The starting design was a 64-residue minibinder that lay with its third helix across the surface of bacterial 6-carboxy-5,6,7,8-tetrahydropterin synthase.

Target sequence: MFIIERDYRFEAARVLPKLTDDHPCSRLHGHAFGVTLVVKGELDKEKEWVVDYYEIDKIYKEKIHKILDHGYLNEVKGLENPTTENMARWIFERVREELDGLIEIVISEEGETRCRYGLEIV

Starting binder: GLRELLEFLLENLDNFPLPDEAKELLEEIKDDVDGLSEEEIEEMRRAIVRVIVEYTRRNRWWRR

A model of the two together, with the target as the first chain:
């Protein structure tokens, strides 16, 4: 078994609507978010890779990047309360539909925080 | 959407030293969002999100 990772980045604005007015994140703010897709599997018998990185890029671009990048997260269905925990789960569920080997999503804010979600946390 | 992002910038202009001409342009654009092409909307949205991200970085208490 092998584990491979692919890193992506997007920027977006959001509010965290469940906070009181005196919390800064209750107001519109934004971050550069890092997204890591963690994929596990056996090697393909011919190609001897787990999966083509280009295929991962295609899935991420179409299912995630086009929707989130340079957007307002709260208007995205399922992200009305866009904590990194909810973002990680939302991303995992969408990518998992197209990528069977996906075991974990990691979301980071500005490279300073990390939230992990998935079937296997590595 | 674009209108909400424009409102945020305009409410926080004192924190961003923009020329008076740029401030006036943003007000005009906010009032005429329906007149923008899809390309213009995308370009403006991206620029506004970039400003919001930069503003958040300067105000470290907004990190979550």

All structures and effects described here were predicted, not measured, and real binding may differ. Residues belong to the binder unless marked as the target's.

Along helix 3, V49, I52, V53 and T56 covered the target's E11–A13 and L28–H31 segments, flanked by salt bridges from R46 to target D69 and from R57 to target E110. In the tail, W61 and W62 leaned on target P24, while R64 paired with target E85. Helix 1 met target L28 through F8. Each mutant was made from the baseline, the best design up to that point, and compared with it.

In the T56S+W61K+W62Y mutant, predicted binding was stronger than in the starting design. S56 kept the hydrogen bond to the backbone of target G30, and K61 still rested against target P24. Y62 added target C25 to the tryptophan's contacts with target P24 and H29, while the R64 backbone gained hydrogen bonds to target H29 and H31. The tail may have settled better with smaller side chains, though no single change can be credited. All three entered the baseline.

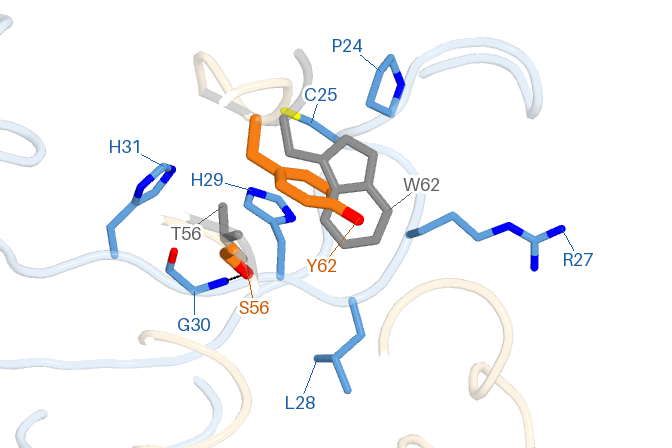
W62Y and T56S near target P24, C25, H29 and G30, with old side chains gray, new ones orange and target residues blue. Here and below, any dashes link polar atoms that lie close in one sampled model; the description keeps to bonds found in a majority of the models.

Mutant R60N left predicted binding about the same. Asparagine gave up the arginine's salt bridge to target E112 and found no lasting partner, suggesting that this charge pair contributed little. The baseline kept R60.

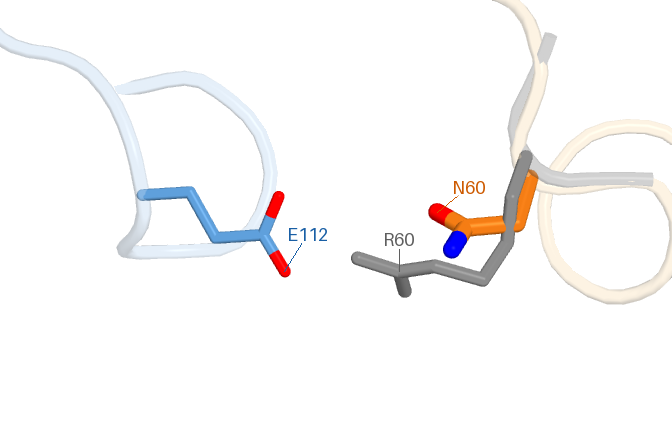
R60N beside target E112.

Under L9M, modelled binding was essentially unaffected. Leucine and methionine both only grazed target L28, so the swap altered little at the interface and was not retained.

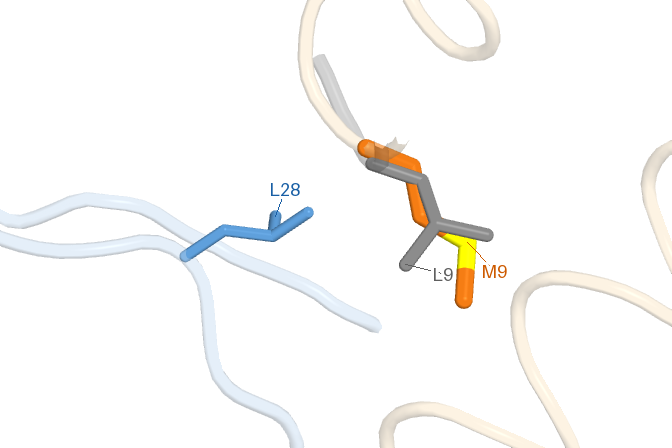
L9M beside target L28.

With L5Y+F8I+N15V+R46N, the binder was predicted to underperform the baseline. Y5 added hydrogen bonds to the target backbone at H70–Y72, I8 reached target Y72, and V15 lay against target R27. N46, however, lost the salt bridge to target D69 and the hydrogen bond to target H70. That loss may have outweighed the gains on helix 1, and the set was dropped.

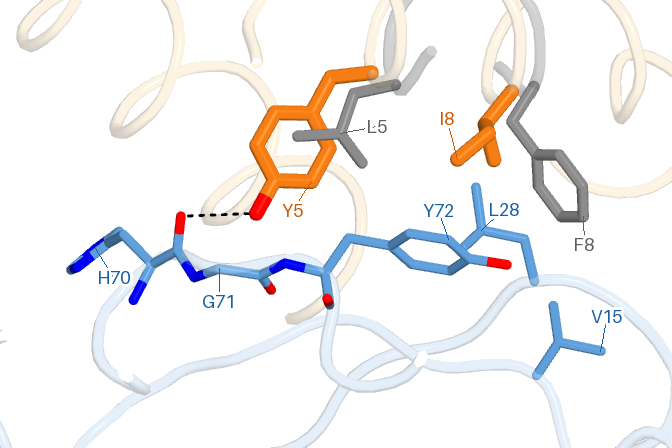
L5Y and F8I with target L28, H70, G71 and Y72.

In the F8L mutant, computed binding was stronger than in the baseline. This helix 1 side chain shifted its contact from target L28 to target Y72. A smaller, branched hydrophobe may have fitted the patch more comfortably than a rigid ring. F8L was carried forward.

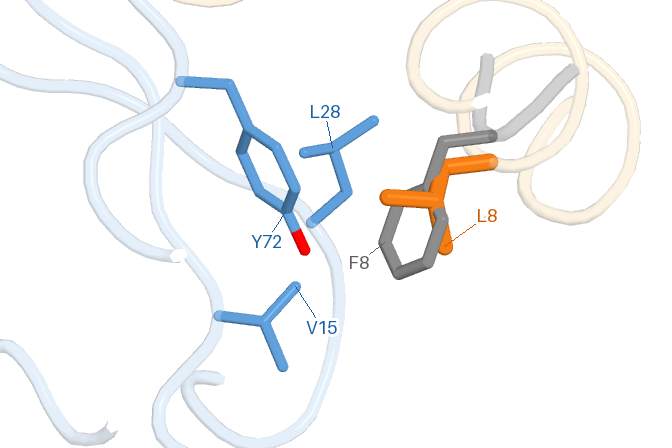
F8L with target V15, L28 and Y72.

Mutant E4F+L8K+V49A+R63Y had diminished predicted binding and was set aside. F4 lay against target Y72 and E75, K8 spanned target L28 and Y72, and Y63 stayed peripheral. Trimming V49 to alanine removed its contacts with target A12, A13 and G71, leaving only target H70. Thinner packing under helix 3 could explain the result, as could a charge placed in the hydrophobic patch.

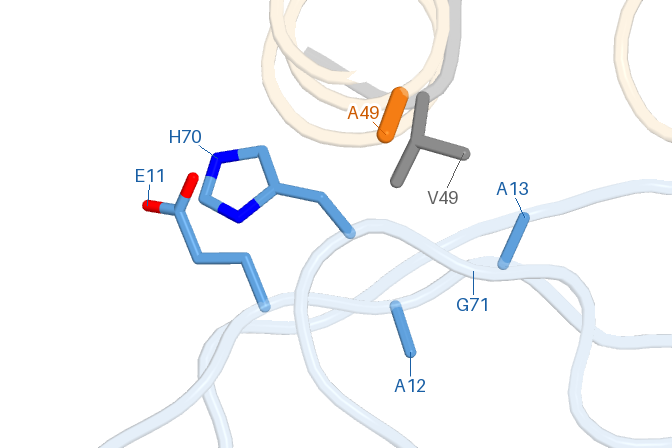
V49A among target A12, A13, H70 and G71.

Under L9V+R45Q+Y55V, expected binding was about the same, and the baseline stood. Glutamine preserved the hydrogen bond from position 45 to the backbone of target H70, which needs a donor but no charge. Position 9 still only skimmed target L28, and neither residue at 55 engaged the target consistently.

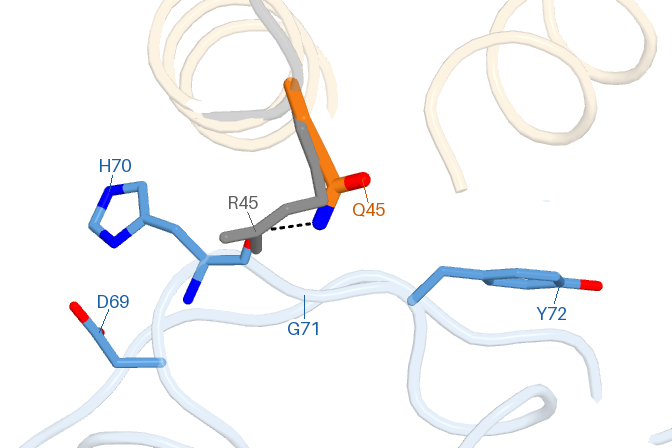
R45Q beside the target's D69–Y72 loop.

With V53R, the binder fell below the baseline in the prediction. Arginine retained the valine's contacts with target E11, G30 and H31 and added salt bridges to target E11 and E110. But it also approached the positive target R9, while V49 lost touch with target G71 and S56 sat less snugly on target G30. This central site seemed to suit a compact side chain more than extra charge pairs, and valine stayed.

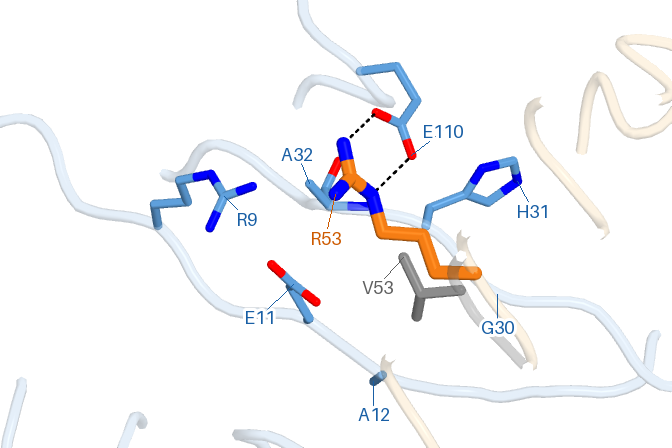
V53R among target R9, E11, G30, H31 and E110.

In the K61E+Y62K+R63L mutant, modelled binding was weaker. E61 let go of target P24, and K62 surrendered nearly all the tyrosine's contact with target P24, C25 and H29. L63 moved onto part of that surface, but R64 lost its hold on target R14 and L16. Leucine apparently could not compensate for a rearranged tail, and the changes were discarded.

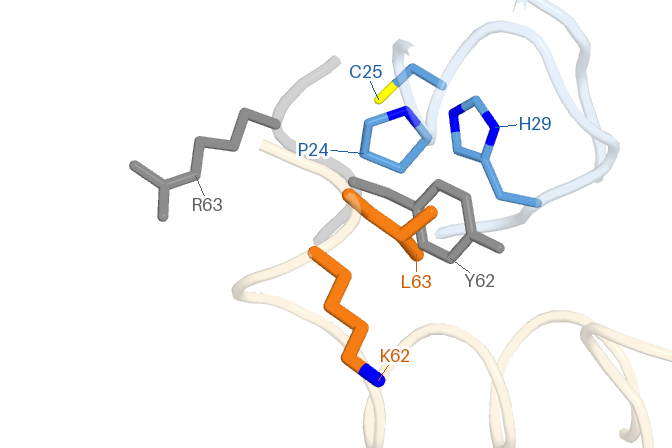
Y62K and R63L near target P24, C25 and H29, with the old binder overlaid on the new pose.

Mutant E4R+V53M+R57W+R64L showed reduced computed binding. R4 lay along target Y72 and E75, and M53 extended to target A32. W57 forfeited the salt bridges to target E11 and E110, while L64 kept neither the arginine's backbone hydrogen bonds nor its pairing with target E85. Hydrophobic residues probably suited these acidic sites poorly. None of the changes was kept.

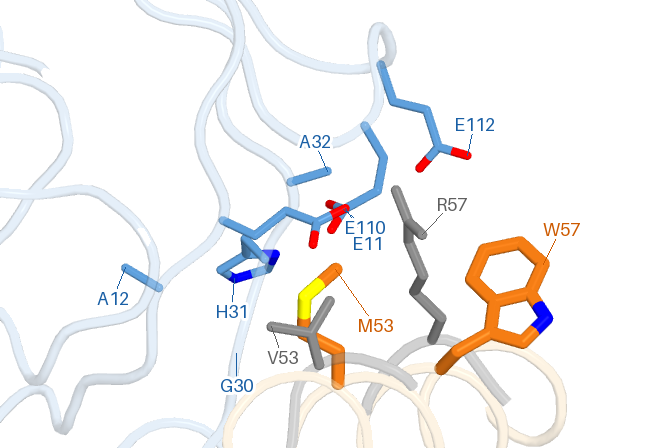
V53M and R57W with target E11, H31, A32, E110 and E112.

Under E4W+R46Q+R50P+R63Y, predicted binding was far worse, and the set was rejected. W4 met target Y72 and Y63 remained marginal. Q46 still hydrogen-bonded to target H70 but lost the salt bridge to target D69. P50 touched target H70, yet proline lacks the amide hydrogen a helix relies on, so strain in helix 3 may have deepened the drop.

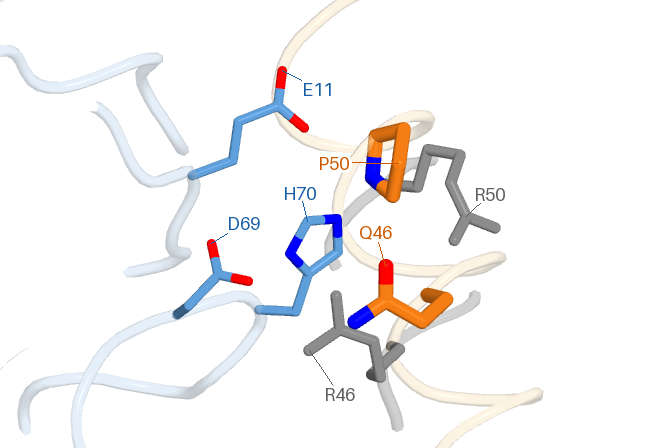
R46Q and R50P near target E11, D69 and H70.

With G1R+E4N+R57Y+Y62S, the binder was expected to trail the baseline. R1 formed a salt bridge with target E75, and N4 removed a like charge beside it. Against that, Y57 lost the bridges to target E11 and E110, S62 vacated the tyrosine's site, and R64 slipped from target L16, C25 and H31. The losses plausibly dominated, and the baseline was unchanged.

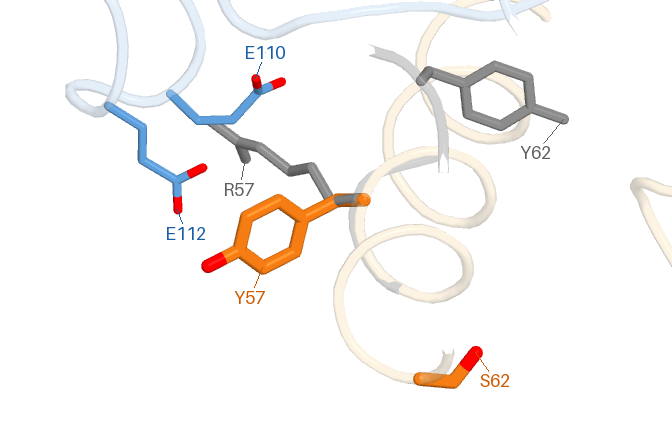
Y62S and R57Y with target E110 and E112, the old binder superposed on the new pose.

In the L9M+F16L+R46V+K61R mutant, predicted binding was weaker. V46 could make neither polar link to target D69 and H70, L16 lost the phenylalanine's contact with target L28, and R61 brought positive charge near target R27. Since L9M alone had been neutral, the cost probably lay among these others. None was adopted.

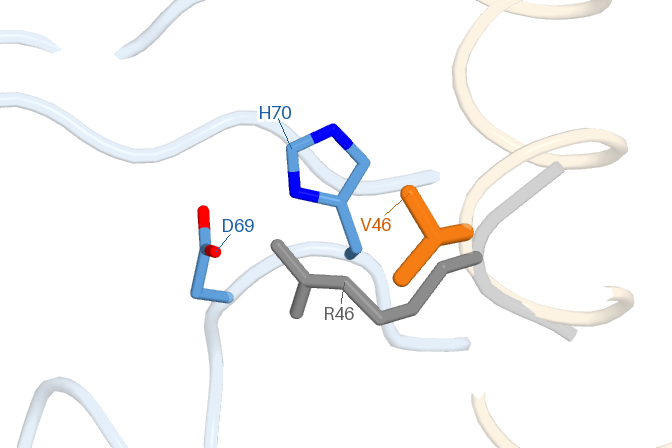
R46V beside target D69 and H70.

Mutant L5I+F16L+R50E+R64K had greatly diminished modelled binding and was dropped. I5 drew back from target Y72, L16 left target L28, and E50 hydrogen-bonded to target H70 but sat near the acidic target E11. Despite its charge, K64 reproduced neither the bridge to target E85 nor the backbone hydrogen bonds, hinting that arginine's reach and shape mattered.

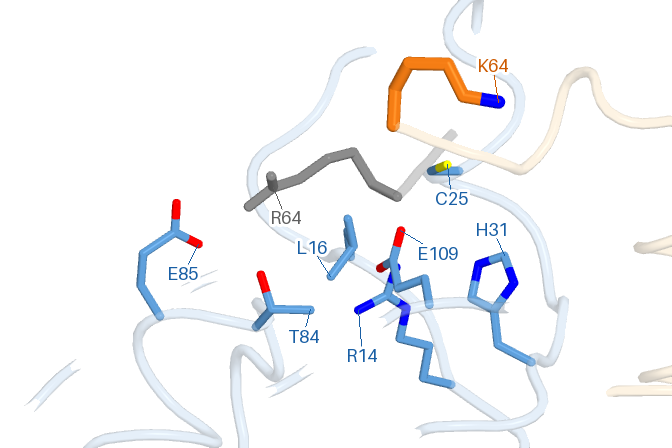
R64K among target R14, L16, C25, H31 and E85.

Under E4R+N12Y+R45L+R64L, computed binding was far worse. Y12 gained contact with target L28, but R4 had no stable partner and L45 lost the hydrogen bond to the target's H70 backbone. L64 nestled against target L16, H23 and C25 without the arginine's links to target R14, H29, H31 and E85. Nonpolar contact seemed a poor substitute for that network, and the baseline stood.

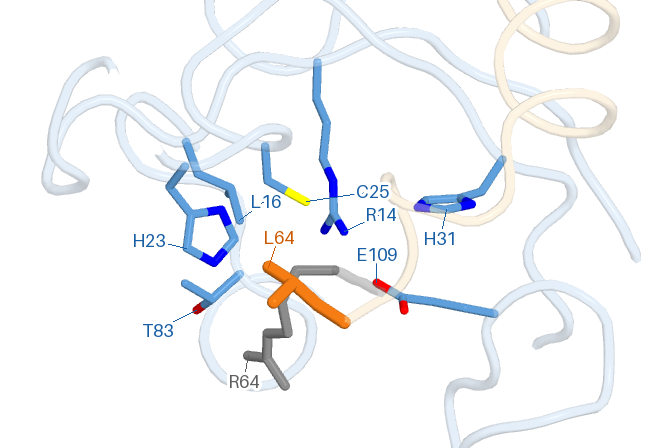
R64L among target R14, L16, H23, C25 and E109.

With L9A+R46Y+R50K+I52W, the binder underperformed in the prediction. A9 and K50 remained at the margins, while Y46 lost the salt bridge to target D69. W52 hydrogen-bonded to the backbone of target L28 but gave up target A13, and F16 and S56 also lost contacts. Either aromatic replacement could have been costly, and the set went no further.

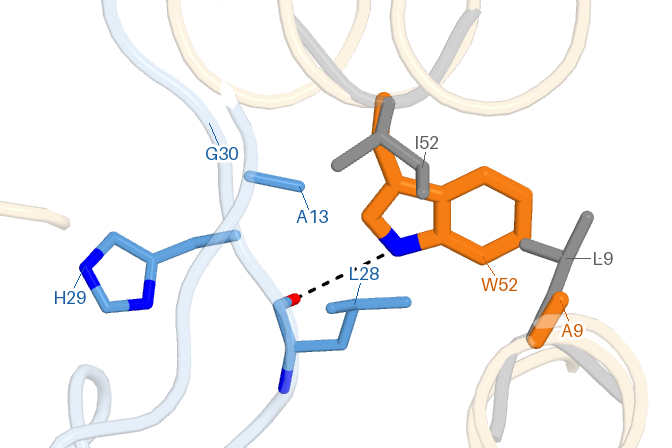
I52W and L9A with target A13, L28, H29 and G30.

In the I52Y+R57Q+K61I mutant, expected binding was much weaker. Like tryptophan, Y52 lost target A13, and again F16 parted from target L28 and S56 from target H29, suggesting crowding. Q57 offered a hydrogen bond to target E110 in place of salt bridges. New contacts from I61 to target H29 and H31 did not rescue the mutant, which was discarded.

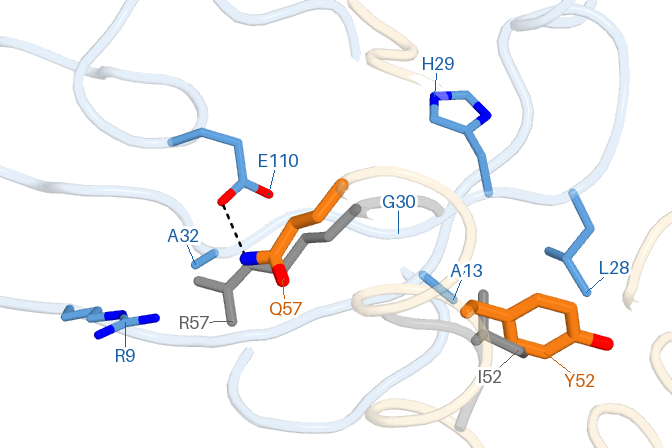
I52Y and R57Q with target A13, L28, H29 and E110.

Mutant R50S roughly preserved predicted binding. Serine hydrogen-bonded to target H70, which arginine had only brushed, but the bond brought no evident benefit. R50 stayed.

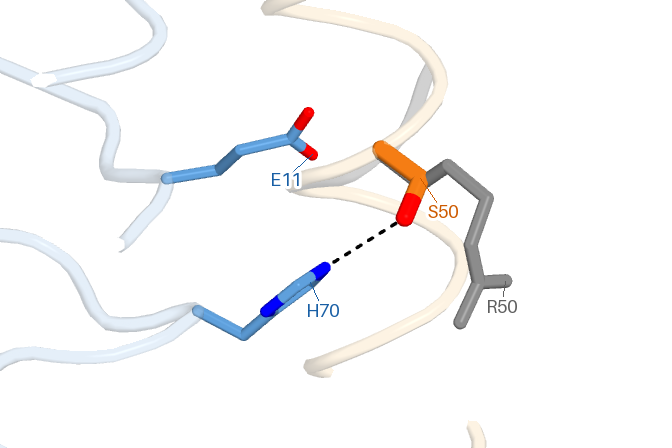
R50S near target E11 and H70.

Under L5F+L13I+N15D+S37P, modelled binding was better. F5 spanned target L28 and Y72, where leucine had met only the latter, and L8, L9 and N12 closed onto target L28 as F16 left it. D15 turned a glancing contact with target R27 into a salt bridge. I13 and P37 had no lasting target partners, so contacts cannot explain any part they played. A closer fit of helix 1 was the likely gain, and all four changes were kept.

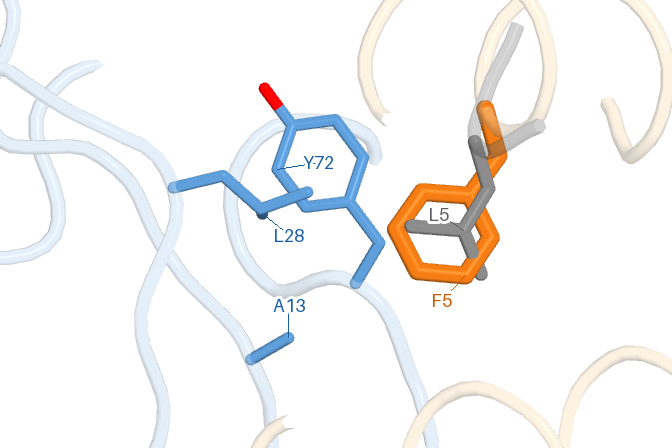
L5F with target A13, L28 and Y72.

That mutant was the best design overall, combining L5F+F8L+L13I+N15D+S37P+T56S+W61K+W62Y. It was predicted to bind far better than the start, and its interface was modelled with confidence.

Final binder: GLREFLELLLENIDDFPLPDEAKELLEEIKDDVDGLPEEEIEEMRRAIVRVIVEYSRRNRKYRR

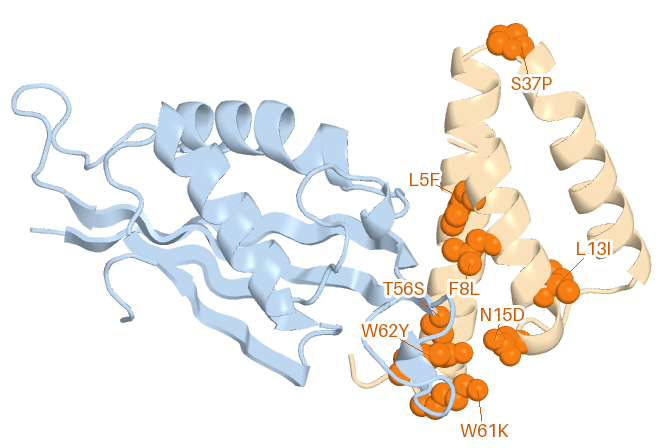
The final complex, with the target pale blue, the binder pale orange and side chains that differ from the start as orange spheres.

For this target, the predictions favor compact hydrophobic side chains at 49, 52 and 53, with a small hydroxyl residue at 56 to bond to the backbone of target G30. They favor arginines around that core: R46 for target D69, R57 for target E110, and R64 for target E85, with its backbone bonded to target R14 and H31. They also favor an aromatic residue at 62 against target P24, C25 and H29, phenylalanine at 5 and leucine at 8 over target L28 and Y72, and an acid at 15 facing target R27. Most of these preferences were inferred from combined changes, with only the benefit of F8L and the cost of V53R seen in isolation.

Positions 9, 45, 50, 55 and 60 each tolerated some substitution. The predictions argue against replacing the arginines at 46, 57 and 64, shrinking 49, adding bulk at 52 or 53, removing the ring at 62, or putting proline in helix 3, even where the mutant gains other contacts.